A minibinder against a bacterial cold-shock protein

The target was the cold-shock DNA-binding domain protein of Desulfocurvibacter africanus: MNPLSMPDHPSQTNIAGKAPKRRGVVVWFHERRGYGFIRDETGEDVFVSWPDILRPGFKTLAQGEQVTFTLKPGEGGRKAAEVVPLQPSAEPPPHTVNS

The starting design was a helical minibinder of 77 residues: SEESEEEIIEIVEEIFENLSNKQLETMINNLIQDGSFDEEPDFFKELFEEVKRQRNSRARRRLYKYLLMYLLLFRRR

The two are predicted to dock like this:
Amino acid sequence: MNPLSMPDHPSQTNIAGKAPKRRGVVVWFHERRGYGFIRDETGEDVFVSWPDILRPGFKTLAQGEQVTFTLKPGEGGRKAAEVVPLQPSAEPPPHTVNS
Amino acid sequence: SEESEEEIIEIVEEIFENLSNKQLETMINNLIQDGSFDEEPDFFKELFEEVKRQRNSRARRRLYKYLLMYLLLFRRR
């Protein structure tokens, strides 16, 4: 193993031609409207809407939930794509029943 | 037909109470970009740019509330 550790480059976006997945925490999400915000690791807030949530079953997010996502290219400002909940500790919010 | 004017006001209040000015700007920008409303997008875009130039943050935030209310009311007739 190199003493340089494998992730020594702070940004690895150039090789893949796309931004890598980022991590964030859901700051707020309005379930009836289906949009909200994720705070990324730099402390910046990124807009998310339900069509961009990649989760089997439910297209909602819970406040405080950790997610991975990428930033959409475009002029809309900071908008998330491919939003996937990171493994929350064992379970998401205690009630995910369809009702 | 689903959301009455009162429900839209309630939603706007809920959004407004939970978001910072920067978050509101980002949300409004994305809603305008979505292009879901029948009105001219340039009108909302120009209004949004005017509101962003407001230096008084309390005034700007109040204007964002009205702009958001307009966007939700006009999103679909």

The site lay on the target's strands, where W28, Y35, F37 and F47 formed an aromatic patch. Around it were H30, the basic R32, R33 and R39, the acidic D45, and a loop including E75 to K79. The binder approached mainly with its first two helices. All structures and outcomes here were computed predictions, and none was measured experimentally. Each round was compared with the working design, the highest-ranked sequence up to that point.

The first round changed Q to Y at position 23, in the binder's second helix, and the result ranked lower. The glutamine had rested against target F37 and hydrogen-bonded to target D45. The tyrosine variant could not be placed reliably on the target, so its contacts offered no explanation. Q23 stayed.

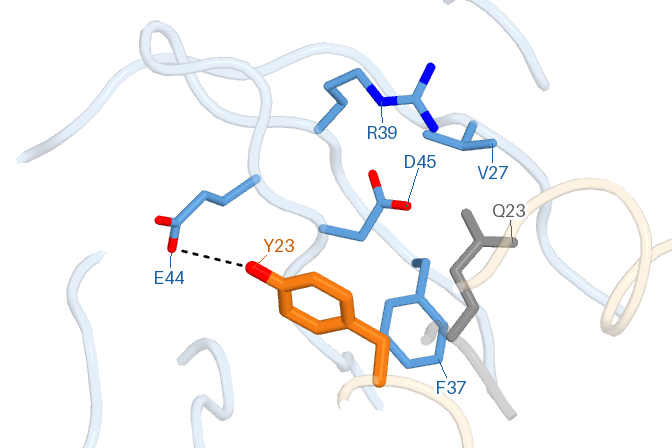
Q to Y at binder position 23, with the old side chain in gray, the new one in orange, and target residues including F37 and D45 in blue. Here and below, any dashes link polar atoms that lie close in one sampled model; the text goes by what most predictions agree on, which may be fewer bonds.

In the second round, N to F at position 30 ranked far higher. The asparagine, also in the second helix, had touched only target F47. The phenylalanine kept that contact and reached target G77, R78 and K79 as well. Its broad, nonpolar ring probably filled the space between the aromatic patch and the loop. This became the working design.

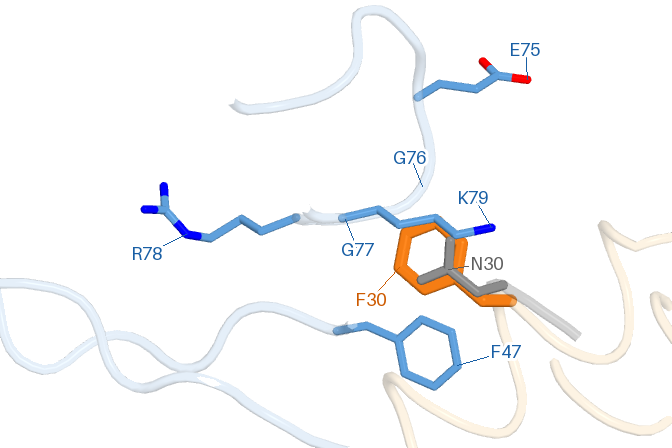
N to F at binder position 30, with target F47 and the loop from E75 to K79.

Next came N to Y at position 29, which ranked higher and was kept. The asparagine had lain against target G76, whereas the tyrosine only grazed target E75 and R78. Binder F30, however, gained a contact with target E75, so the benefit may have come indirectly, through a better fit against the loop.

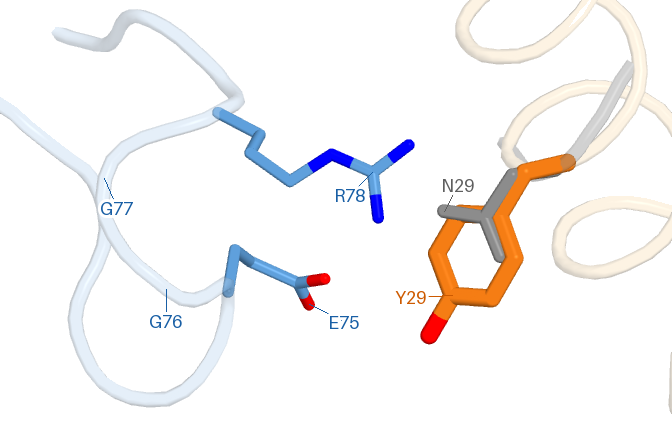
N to Y at binder position 29, with target E75, G76 and R78.

With Q to R at position 23, the ranking stayed about level. Arginine still lay on target F37 and formed a salt bridge with D45, but it also brought its positive charge near target R39. Attraction and repulsion may have cancelled, and binder K22 also lost a salt bridge to target E44. The glutamine was retained.

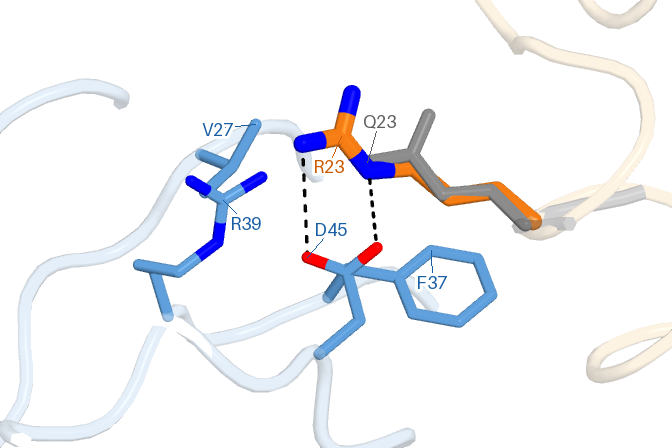
Q to R at binder position 23, with target F37, R39 and D45.

The fifth round changed L to F at position 19, in the loop between the first two helices, and the design ranked far lower. Both side chains contacted target W28 and F37, but with phenylalanine, binder I11, E14 and N18 lost their respective contacts with target R33, H30 and W28. The larger ring seemed to displace the first helix, and a new backbone hydrogen bond from binder L72 to target R33 did not make up for it. L19 stayed.

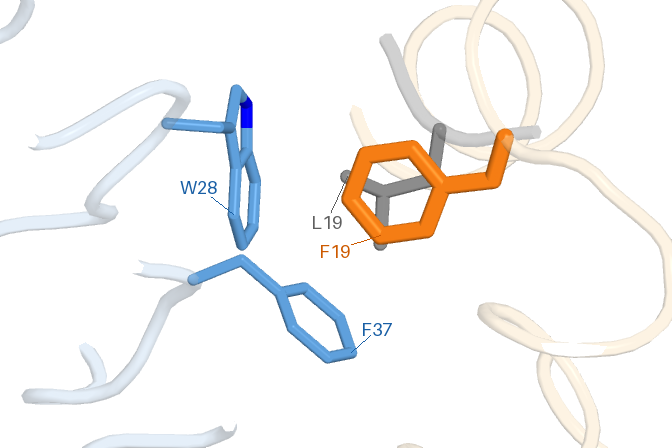
L to F at binder position 19, with target W28 and F37.

Y to F at position 29 ranked about the same. Like the tyrosine, the phenylalanine only brushed target E75, and the tie suggested that the hydroxyl contributed little at this stage. The working design kept Y29.

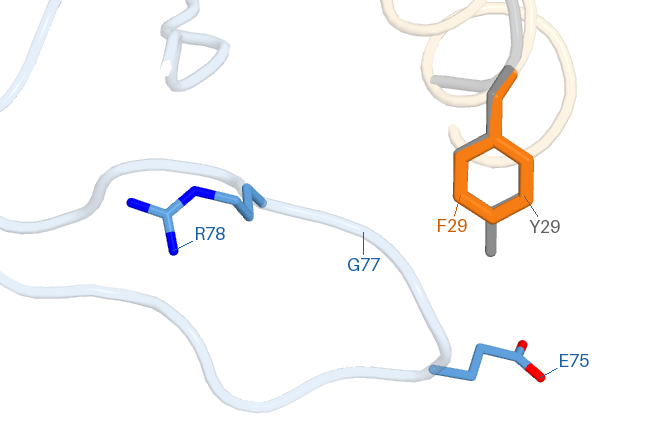
Y to F at binder position 29, with target E75 and R78.

In the seventh round, F to Q at position 30 ranked far lower and was dropped. Glutamine still reached target F47 and K79 but not E75 or R78, and the salt bridge from binder E7 to target R32 disappeared. Both amides seen here had now fared much worse than phenylalanine, pointing to a need for a broad hydrophobic surface.

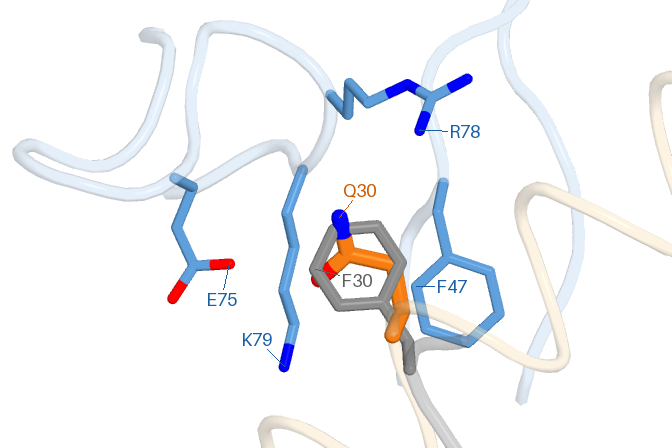
F to Q at binder position 30, with target F47, R78 and K79.

Q to Y at position 23 was then tried again, now alongside Y29 and F30, and it ranked far lower. Once more there was no dependable model of the complex to explain the result. Glutamine remained, with its hydrogen bond to target D45.

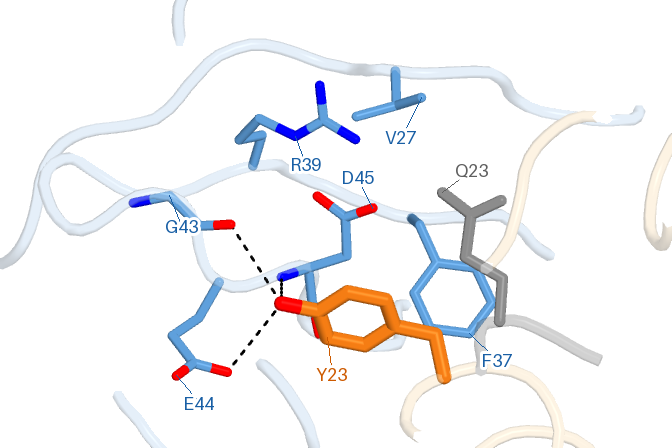
Q to Y at binder position 23, with target F37, E44 and D45.

The ninth round, T to Q at position 26 in the second helix, gave a design that ranked lower. Both residues leaned on target F37, but the threonine's hydrogen bond to target R78 gave way to one with the backbone of target D45. The shorter side chain and its link to the loop apparently suited this spot better, and T26 was kept.

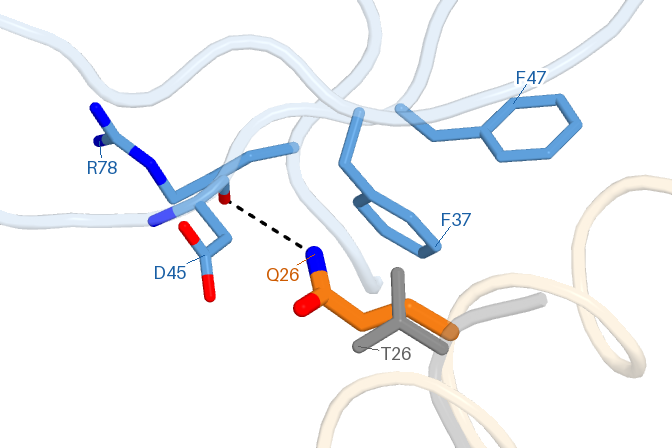
T to Q at binder position 26, with target F37, D45 and R78.

The tenth round combined N to E at position 18 with R to E at position 75, and the pair ranked higher. At the end of the first helix, binder E18 kept the asparagine's contact with target W28 and added a hydrogen bond, plausibly accepted from the indole NH. In the binder's tail, R75 had no stable partner, whereas its replacement formed a salt bridge with target R33. Binder D34 also paired with target K79, though some other contacts lapsed, including that of binder K22 with target E44. Neither edit could be credited alone, and both were carried forward.

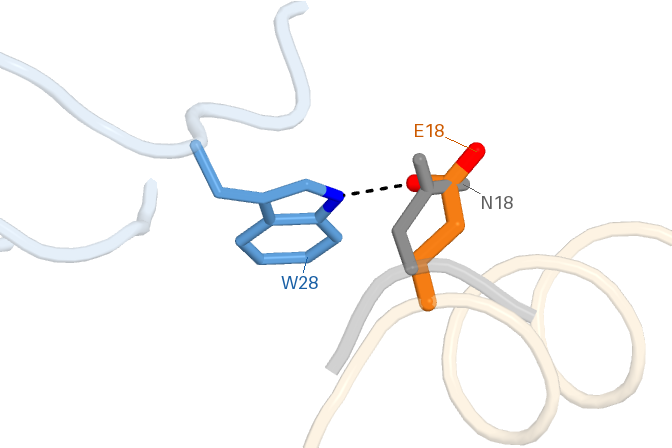
N to E at binder position 18, with target W28.

Changing L to N at position 31 left the ranking essentially unchanged. This second-helix leucine had sat against target Y35, and asparagine did likewise while adding a hydrogen bond. The bond perhaps just repaid the loss of hydrophobic surface. L31 stayed.

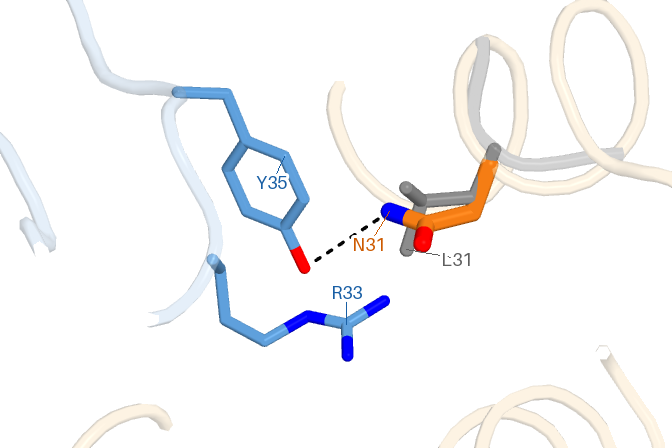
L to N at binder position 31, with target R33 and Y35.

In the twelfth round, E to F at position 18 ranked lower and was set aside. The ring touched target W28 but could not reproduce the glutamate's hydrogen bond. This side of the tryptophan appeared to favor a polar partner over another aromatic one.

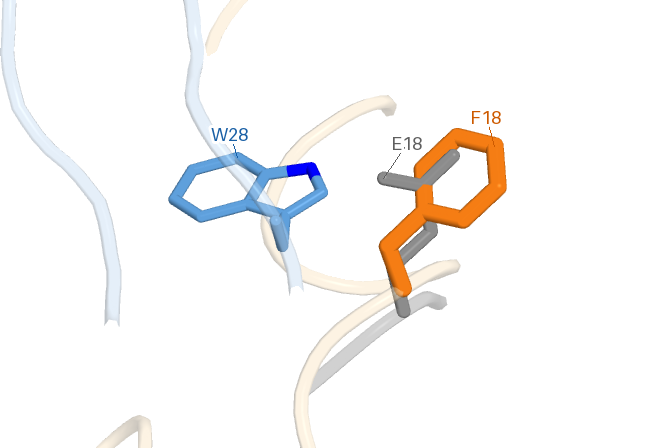
E to F at binder position 18, with target W28.

E to P at position 14, together with E to A at position 75, ranked far lower. The proline lost the hydrogen bond to target H30, while the alanine lost the salt bridge to target R33. That arginine also parted from binder I11 and now lay near the similarly charged binder R77. Proline may have distorted the first helix too, but the effects could not be separated. Both glutamates stayed.

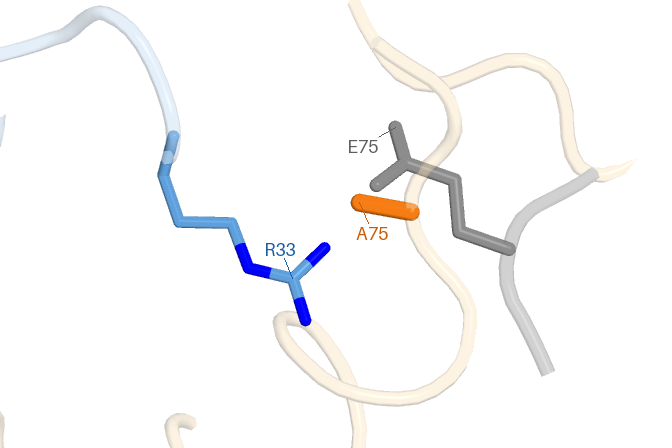
E to A at binder position 75, with target R33.

The fourteenth round paired E to D at position 7 with Q to S at position 23, and this design ranked far lower. Serine preserved the contacts with target F37 and D45. Aspartate, one carbon shorter than glutamate, lost the salt bridge to target R32, and further along the first helix I11, E14 and E18 also lost interactions. Insufficient reach was a plausible cause, though neither edit was tested alone. Neither was kept.

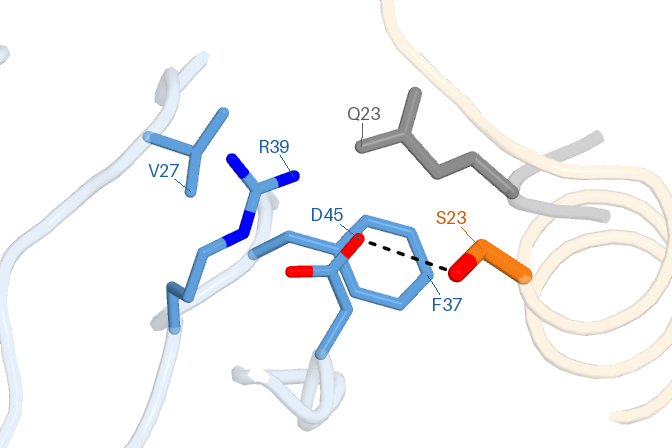
Q to S at binder position 23, with target F37 and D45.

When E to D at position 7 came with L to M at position 19, the result also ranked far lower. The aspartate merely skimmed target R32, and the methionine touched target W28 without reaching F37 as leucine had. Binder E18 lost its hydrogen bond as well. Either edit could have been responsible, and both were discarded.

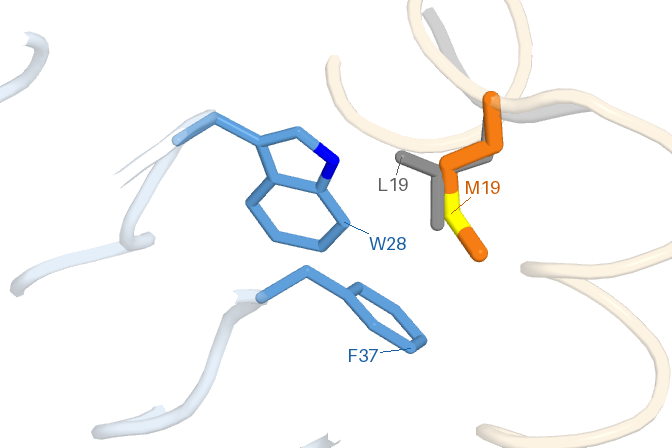
L to M at binder position 19, with target W28 and F37.

The sixteenth round joined E to L at position 18 with L to M at position 19, and it ranked far lower. Both positions left target W28: the new leucine made only glancing contact with target V27, R39 and D45, and the methionine kept just F37. With binder E7 also separated from target R32, the binder appeared to have shifted across the site. The working design was unchanged.

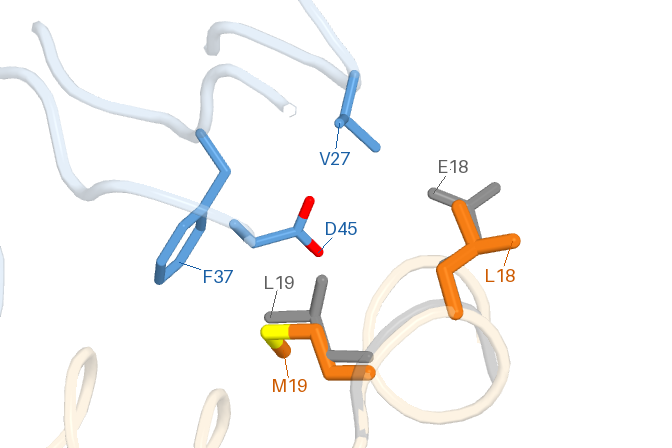
E to L at binder position 18 and L to M at 19, with the old binder overlaid on the new pose beside target V27, F37 and D45.

L to F at position 19 combined with L to W at position 31 ranked far lower and was not adopted. Binder L19 had covered target W28 and F37, and L31 had covered Y35, but the variant's placement was too uncertain to interpret. Phenylalanine at 19 had already been very costly alone, so the tryptophan's effect remained unknown.

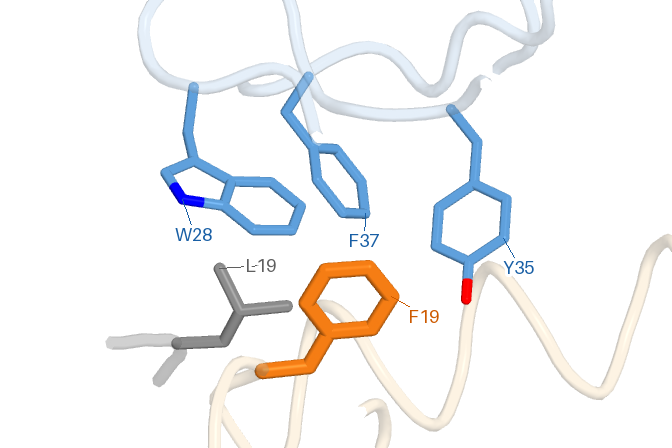
L to F at binder position 19, with target W28, Y35 and F37.

The best design overall came from the tenth round and carried E18, Y29, F30 and E75. It ranked far higher than the start, and its interface was predicted with confidence.

Its sequence was: SEESEEEIIEIVEEIFEELSNKQLETMIYFLIQDGSFDEEPDFFKELFEEVKRQRNSRARRRLYKYLLMYLLLFERR

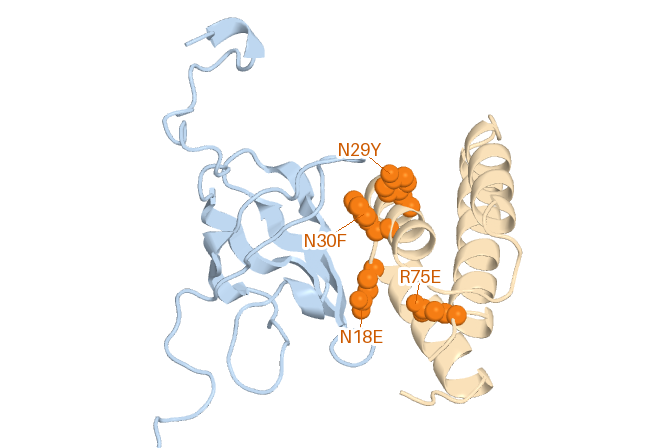
The final complex, with the target in pale blue, the binder in pale orange, and side chains that differ from the start as orange spheres.

Against this target, the predictions favored a closely fitted hydrophobic center, with binder I15, L19, M27 and F30 covering the aromatic patch. The clearest gain came from phenylalanine at 30, between target F47 and the loop, while leucine suited position 19, across target W28 and F37. Either tyrosine or phenylalanine served at 29, leucine or asparagine at 31, and glutamine or arginine at 23, facing target D45. Around that center the predictions favored acidic residues: binder E7, D34 and E75 opposite target R32, K79 and R33, and binder E14 and E18 hydrogen-bonded to target H30 and W28, although of these only position 18 was edited alone. They disfavored aromatic rings at 18, 19 and 23, glutamine at 26 and amides at 30, along with the paired edits that shortened or removed glutamates at the rim.